# Editing a nanobody against a bacterial molybdopterin synthase sulfur carrier subunit

Target, the molybdopterin synthase sulfur carrier subunit: MTNSLNIQVVYFAKLRELTGLDQETFSISKGSNPTDLLASINEKHQIDIGSNFKIAVNDEFSDWDVKLNDGDRLVFIPPVTGG

Starting nanobody, numbered sequentially along the chain: QVQLVESGGGVVQPGRSLRLSCAASGFTSRLTIMGWYRQAPGKQRELVASILVPFDVTNYADSVKGRFTISRDNSKNTMYLQMNSLKPEDTAVYYCAKEDLRLGSGAEYYWGQGTQVTVSS

Co-folded model of the target and the binder:
């Protein structure tokens, strides 16, 4: 049995430019949350995405502390326009 | 079956405006990126604007920021591109596109047939 989760990450807008990808799958440790996943993404792509984004897990807004499950999908959502 | 139908293209003078429409029909997943792409003769197709549904977050190519606006009408399943202050370099075939984002399968991409926009004096 593996101790890892496969998480699908969807990139939008600037993040597609920074990563060069529309989406990708990350393998992360069981018990990881979106904050941990973000750290892995930043390391792999040598970028510095902060946690000022909102996130959606399986198409619903989510907190950064939720437990991720195998096969979950995470989308980074830039702030809605404030001007 | 997903179908996308563009309308609103035409020939206009520089500095004028056009509004493109894209009517979508068929099944759509809850998470979808809809957008407008364009292709000028001898050039690669490029992203003009996109919108992440259902969150309605927008994205624009630098060359059109401040001049073009993407929007949608939730009740009509229709997307729009308002193109203001048109320039000759905006001349291209404009395509409506949809990227359905399904769990476990990756994205499926759908394209319209395109509508010609020509900006010329």
């Amino acid at each position: 049995m593996t101790n890892s989760l496969n998480i699908q990450v969807v990139y939008f807008a600037k993040l597609r430019e920074l990563t060069g990808l529309d989406q990708e799958t990350f393998s992360i440790s069981k018990g990881s949350n979106p904050t941990d996943l973000l750290a892995s993404i930043n390391e792999k792509h040598q970028i510095d995405i902060g946690s000022n984004f909102k996130i959606a897990v399986n198409d619903e807004f989510s907190d950064w502390d939720v437990k991720l499950n195998d096969g979950d999908r995470l989308v980074f959502i830039p702030p809605v326009t404030g001007g | 079956q997903v179908q996308l139908v563009e309308s609103g293209g035409g020939v206009v003078q520089p500095g004028r405006s056009l509004r493109l429409s894209c009517a979508a029909s068929g099944f759509t997943s809850r998470l979808t990126i809809m957008g407008w792409y364009r292709q000028a003769p001898g050039k690669q197709r490029e992203l003009v604007a996109s919108i992440l549904v259902p969150f309605d977050v927008t994205n624009y190519a630098d060359s059109v920021k401040g001049r073009f606006t993407i929007s949608r009408d939730n009740s009509k399943n229709t997307m729009y591109l308002q193109m203001n202050s048109l320039k000759p370099e905006d001349t291209a075939v404009y395509y409506c596109a949809k990227e359905d984002l399904r769990l476990g399968s990756g994205a499926e991409y759908y394209w319209g047939q395109g509508t010609q926009v020509t900006v010329s004096s």

All structures and outcomes described here were predicted by computation, and none was measured in an experiment.

## Round 1: I51M/L103Y

In the binder, Ile51 of CDR2 grazed target Phe12, and Leu103 of CDR3 rested against target Arg73. The pair of edits was predicted to be tolerated, without a clear gain, so the starting design remained the incumbent. Met51 stayed peripheral, while Tyr103 kept the Arg73 contact and added a hydrogen bond to target Asn58. Position 103 apparently had room for a larger, polar side chain.

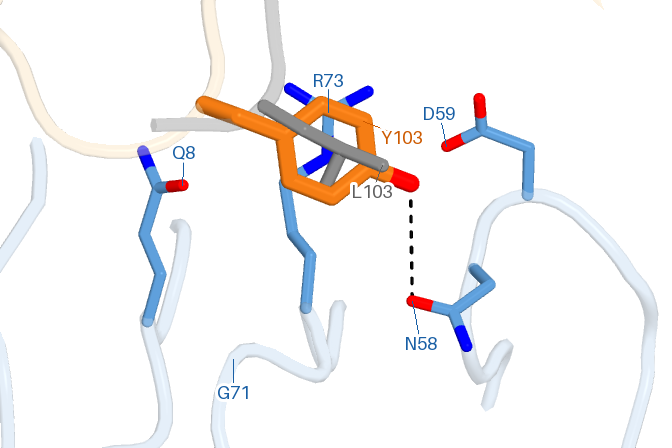
L103Y near target Asn58 and Arg73, with the old side chain gray, the new one orange and target residues blue. Only one of the repeated predictions is pictured each time, with dashes for its possible hydrogen bonds; the text follows the consensus of the predictions, so the two can differ.

## Round 2: L31I/T58I

Binder Leu31 in CDR1 lay against target Arg73, whereas Thr58 in CDR2 had no lasting contact with the target. These edits were expected to hurt. The variant could not be placed reliably on the target, which left no contacts to interpret.

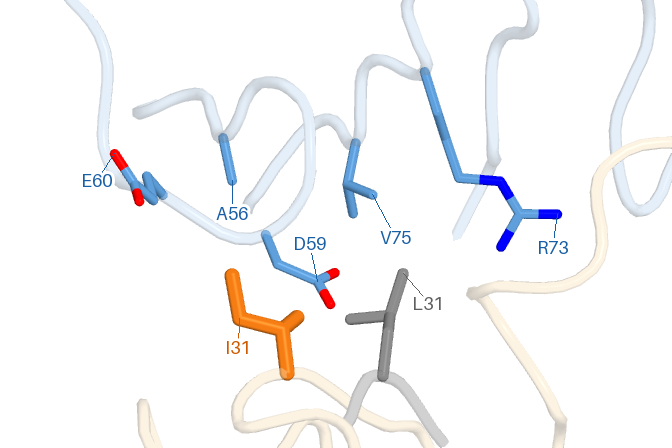
L31I beside target Asp59, Arg73 and Val75.

## Round 3: L31I/I51L

Two binder residues became their isomers: Leu31, against target Arg73, and Ile51, at the edge of target Phe12. The variant was predicted to bind more weakly. Ile31 met target Asp59 instead of Arg73, and binder Ser50 gained contact with Phe12. Isoleucine branches closer to the backbone than leucine and may have fitted poorly along the arginine, although neither edit was tested alone.

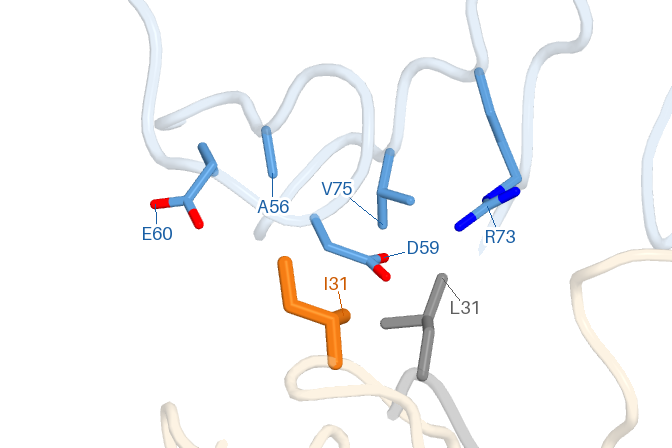
L31I among target Ala56, Asp59, Glu60, Arg73 and Val75.

## Round 4: V57A

Val57 in the binder's CDR2 sat against target Ile77 and Pro78. Trimming it to alanine was predicted to boost binding, and this design became the incumbent. Ala57 kept Pro78, gave up Ile77 and touched target Phe12. Because the edit came alone, the gain belonged to it. A lone methyl group may have let the loop settle more comfortably on this hydrophobic surface.

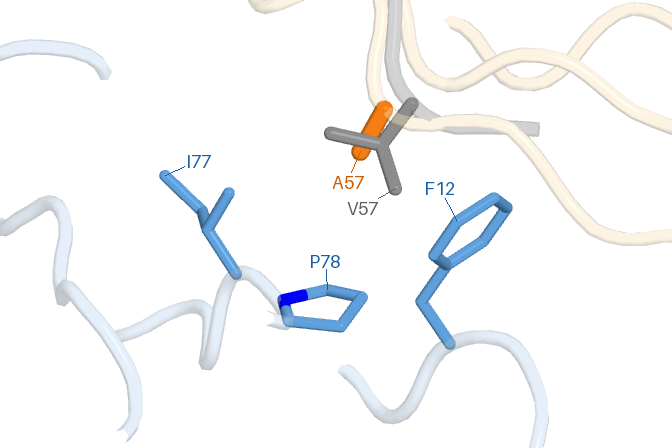
V57A with target Phe12, Ile77 and Pro78.

## Round 5: F55V/T58M

Phe55 in CDR2 spanned target Ala56, Asp59, Phe61 and Ile77, while binder Thr58 now brushed target Phe12. Replacing both was predicted to be severely damaging. Val55 reached only Phe61, and Met58 made no stable contact. Binder Leu52 and Ala57 picked up Ile77, but Ala57 lost target Pro78. Valine was probably too small to cover the patch that the ring had occupied.

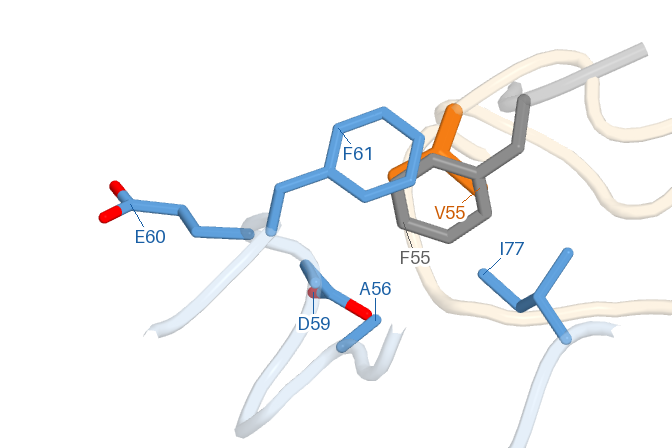
F55V facing target Ala56, Asp59, Phe61 and Ile77.

## Round 6: F55Y/A57V

This round added a hydroxyl to binder Phe55, on the patch around target Phe61, and restored valine in place of Ala57, which touched target Phe12 and Pro78. Predicted binding diminished sharply. Tyr55 hydrogen-bonded to the backbone of target Asp59 but lost target Ala56, and Val57 regained target Ile77. Undoing the helpful alanine likely explained part of the loss, and the two larger side chains may have crowded each other near Ile77.

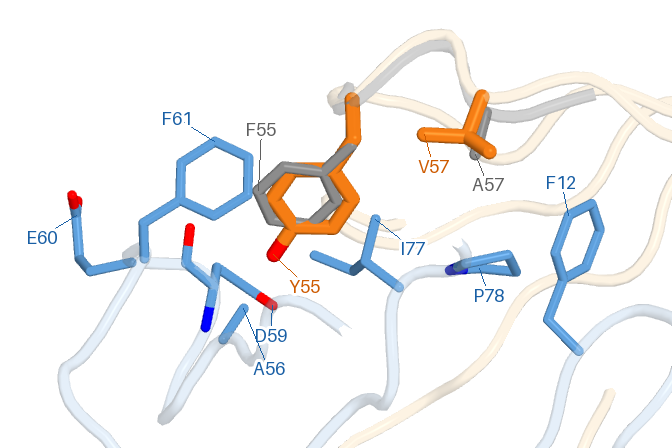
F55Y/A57V with target Phe12, Asp59, Phe61, Ile77 and Pro78.

## Round 7: N59L/Y109H

Binder Asn59 in CDR2 contacted target Phe12 and Ala13, and Tyr109 in CDR3 hydrogen-bonded to target Asp22. The edited nanobody was predicted to bind more weakly. Leu59 kept only Ala13, and the shorter His109 scarcely reached Asp22. New contacts elsewhere, with target Gln8, Val10 and Gln23, seemingly failed to make up for these losses.

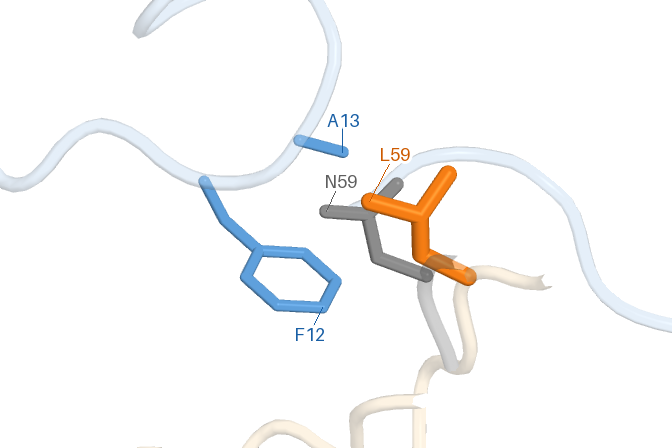
N59L next to target Phe12 and Ala13.

## Round 8: F55Y/L103R

Binder Phe55 covered the patch around target Phe61, and binder Leu103 leaned on target Arg73. Together the edits were expected to make little difference, and the incumbent stayed. Tyr55 retained target Ala56, Phe61 and Ile77 and bonded to the Asp59 backbone. Arg103 hydrogen-bonded to target Asn58 and the Gly71 backbone, but brought its positive charge near that of Arg73. Repulsion, or a cost from the tyrosine, may have cancelled the new bonds.

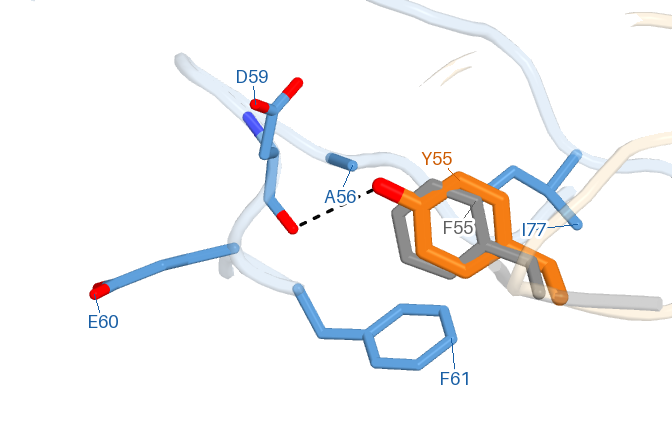
F55Y against target Ala56, Asp59, Phe61 and Ile77.

## Round 9: F55Y/A107P

The same edit of binder Phe55, over target Phe61 and its neighbours, came with proline in place of CDR3 Ala107, which skimmed target Gln23. This combination was expected to hurt. Tyr55 repeated its contacts from the previous round, and Pro107 stayed marginal, so the contacts did not explain the loss. Burying a hydroxyl or constraining the backbone could each have carried a cost.

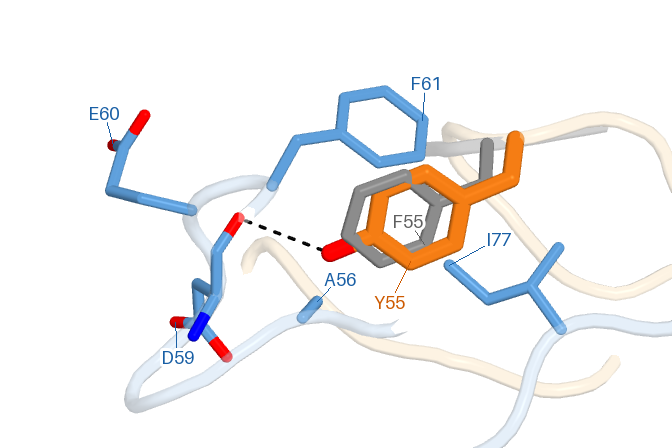
F55Y near target Asp59, Glu60 and Phe61.

## Round 10: R30Y/F55S

Arg30 in CDR1 formed a salt bridge with target Glu60, next to the patch under binder Phe55. Editing both was predicted to diminish binding greatly, and no dependable binding geometry emerged. Losing a charge pair and a broad hydrophobic contact together was a plausible cause, though their shares could not be separated.

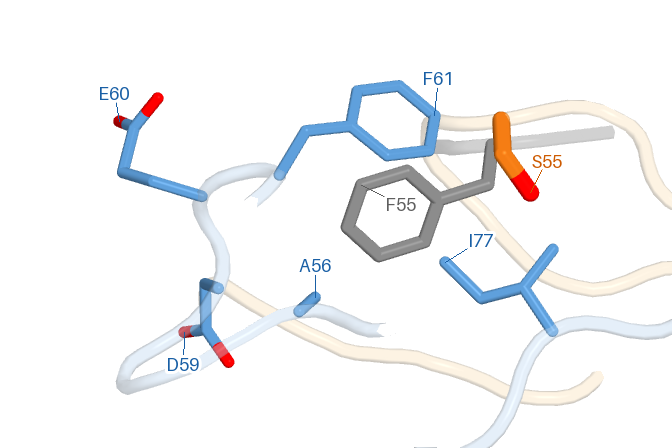
F55S, laid onto the earlier design's pose, near target Ala56, Phe61 and Ile77.

## Round 11: R102Y/L103S

Both CDR3 residues engaged target Arg73, Arg102 through a backbone hydrogen bond and Leu103 through packing. The edits were predicted to be tolerated, but did not displace the incumbent. Tyr102 kept the backbone bond and added one to target Gln8, while Ser103 only grazed Gln8 and Arg73. Either the leucine contributed little, or the added bond offset its removal.

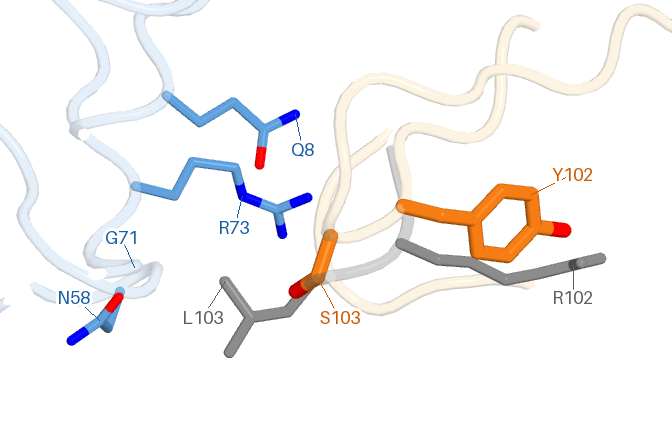
R102Y/L103S with target Gln8, Asn58, Gly71 and Arg73.

## Round 12: I33Y/E99W

Ile33 in CDR1 pressed on target Phe12. Glu99 in CDR3 formed a salt bridge with target Arg16, while lying near the like-charged target Asp22. Introducing the two aromatics was expected to hurt badly, and the modelled complex was too uncertain to read. The bulky rings may have overfilled the interface, and tryptophan could not replace the charge that paired with Arg16.

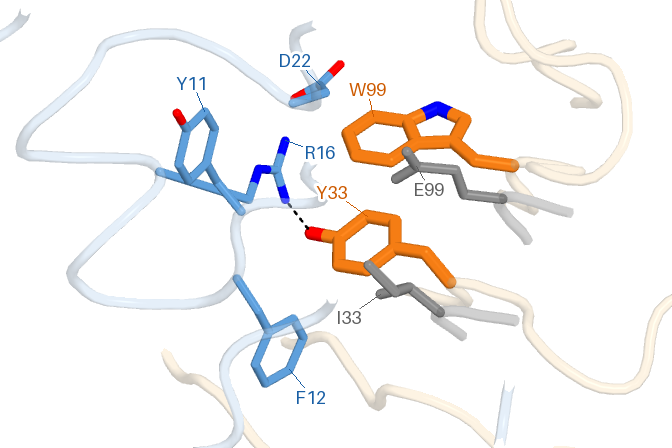
I33Y/E99W beside target Tyr11, Phe12, Arg16 and Asp22.

## Round 13: F55L/A107L

Leucine replaced both binder Phe55, on the patch around target Phe61, and binder Ala107, at the fringe of target Gln23. The result was predicted to bind far more weakly. Leu55 held target Phe61 and Ile77 but lost Ala56 and Asp59, while Leu107 settled against target Asp22 and Gln23. As with valine, hydrophobicity at position 55 seemed a poor substitute for a broad, flat ring, although Leu107 may have shared the blame.

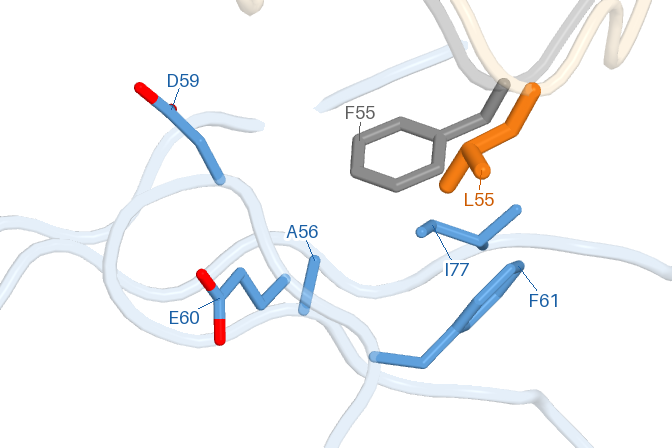
F55L facing target Ala56, Asp59, Phe61 and Ile77.

## Round 14: A57V/L103P

Binder Ala57 touched target Phe12 and Pro78, and binder Leu103 lay along target Arg73. This pair was predicted to be damaging. Val57 added target Ile77 and Pro103 still met Arg73, so lost contacts were no explanation. The outcome agreed with the earlier preference for alanine at 57, leaving the proline's effect unclear.

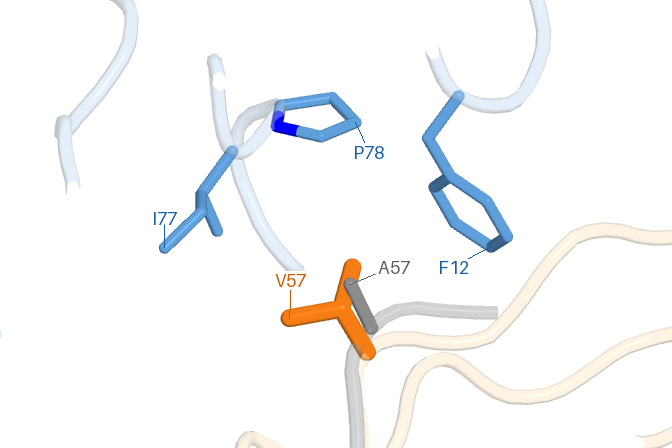
A57V with target Phe12, Ile77 and Pro78.

## Round 15: L31K/N59F

In the incumbent, Leu31 nestled against target Arg73 and Val75, and Asn59 against target Phe12 and Ala13. The edits were predicted to diminish binding steeply, with no trustworthy placement of the nanobody. Lysine would have put a positive charge beside Arg73, and phenylalanine may have been too large for the asparagine's space.

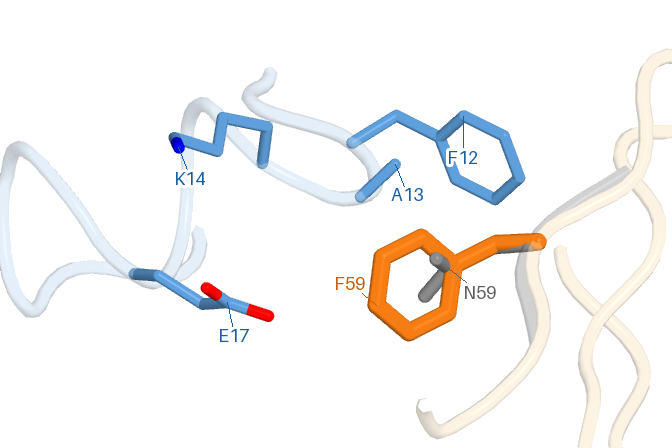
N59F, laid onto the earlier design's pose, near target Phe12, Ala13, Lys14 and Glu17.

## Round 16: L31I/R102Y

Binder Leu31 contacted target Arg73 and Val75, and binder Arg102 made a backbone hydrogen bond to Arg73. This variant was predicted to bind much more weakly. Ile31 again shifted to target Asp59, Tyr102 merely brushed target Gln23, and binder Leu101 lost its own backbone bond to Arg73. Since Tyr102 had been tolerated in round 11 and every design with Ile31 had fared worse, isoleucine was the likelier cause.

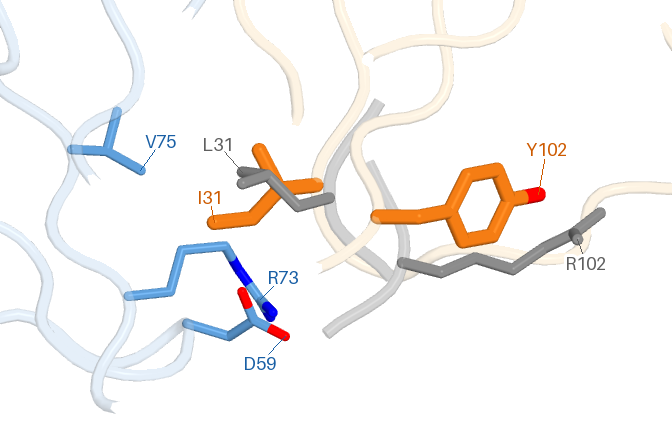
L31I/R102Y with target Asp59, Arg73 and Val75.

## Round 17: L31R/T58S

Arginine replaced binder Leu31, on target Arg73 and Val75, and serine replaced binder Thr58, which hardly reached target Phe12. The changes were predicted to be highly damaging, and the binding arrangement was left unresolved. The parallel with lysine suggested that a positive charge at 31 suited neither the nearby arginine nor the nonpolar valine.

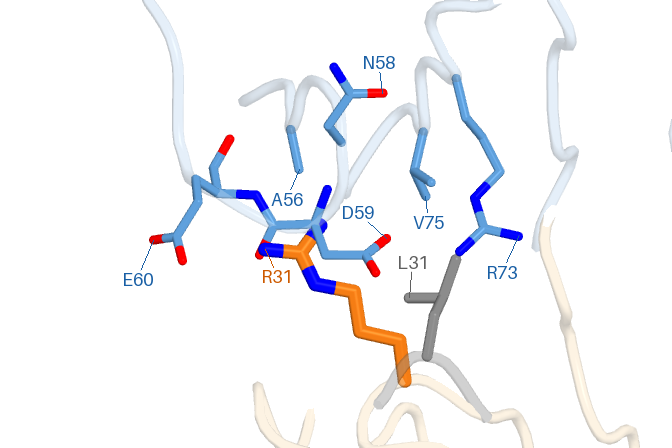
L31R, laid onto the earlier design's pose, near target Asp59, Arg73 and Val75.

## Round 18: L103R/G106P

In CDR3, Leu103 rested on target Arg73 and Gly106 lightly touched target Gln23. The pair was predicted to be advantageous and joined V57A in the incumbent. Arg103 kept the packing and hydrogen-bonded to target Asn58 and the Gly71 backbone, now without the close approach of like charges seen in round 8. Pro106 remained peripheral, and binder Leu101 lost contact with target Val10. Proline may have stiffened the loop in a shape that suited the arginine, but neither edit was isolated.

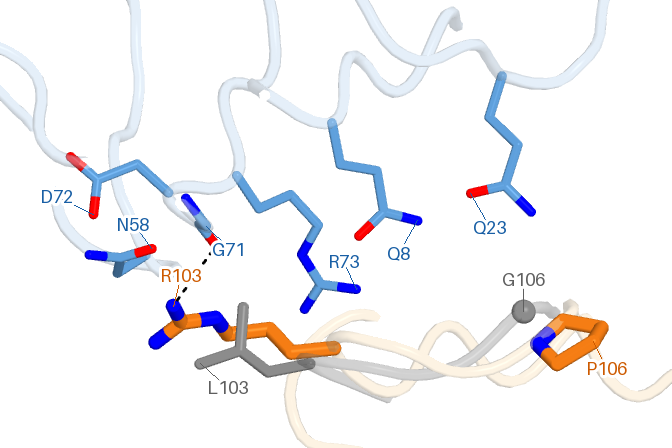
L103R/G106P with target Gln23, Asn58, Gly71 and Arg73.

## Round 19: L101Y/R102F

Leu101 in CDR3 made a backbone hydrogen bond to target Arg73, which binder Arg102 now only grazed. With both edits the nanobody was predicted to bind more tightly, and it became the incumbent. Tyr101 preserved the backbone bond, lay against target Val10 and Gln23, and hydrogen-bonded to target Arg16. Phe102 formed a backbone bond to target Gln8, while binder Leu31 lost target Val75. Tyrosine's ring and hydroxyl plausibly suited this mixed surface, and removing a positive charge near Arg73 may also have helped.

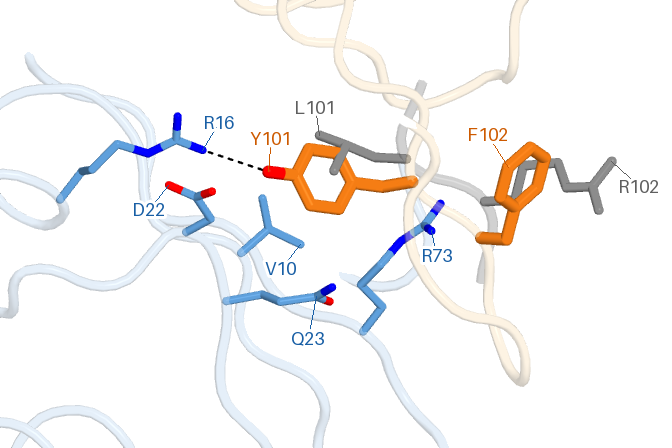
L101Y/R102F with target Val10, Arg16, Gln23 and Arg73.

## The final design

The best design overall carried V57A/L101Y/R102F/L103R/G106P and was predicted to bind far more tightly than the starting nanobody.

Final sequence: QVQLVESGGGVVQPGRSLRLSCAASGFTSRLTIMGWYRQAPGKQRELVASILVPFDATNYADSVKGRFTISRDNSKNTMYLQMNSLKPEDTAVYYCAKEDYFRGSPAEYYWGQGTQVTVSS

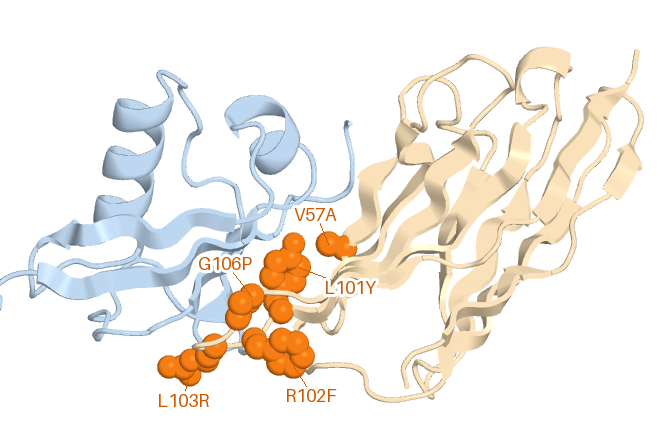
The whole final complex, with the target pale blue, the binder pale orange and side chains that differ from the start as orange spheres.

## What this target wants from a binder

On the target's hydrophobic surface, the predictions favored binder Phe55 across target Ala56, Asp59, Phe61 and Ile77, with a small alanine at 57 beside target Pro78. Every design with a smaller residue at 55 fared far worse, and none with tyrosine there improved, although all carried a second edit. Binder Ile33, Leu52 and Asn59 surrounded target Phe12, and the paired edits that disturbed 33 or 59 were expected to hurt.

Around target Arg73, the predictions favored leucine at binder position 31, tyrosine at 101 to combine packing with hydrogen bonding, and arginine at 103 to reach target Asn58 and Gly71. The last two gains came together with Phe102 and Pro106, respectively. Salt bridges from binder Glu99 to target Arg16 and from binder Arg30 to target Asp59 completed the final modelled interface.

The predictions argued against isoleucine or a positive charge at 31, a return to valine at 57, and bulky aromatics at 33, 59 or 99. Only the preference at 57 was tested alone, so the others remained inferences from paired edits.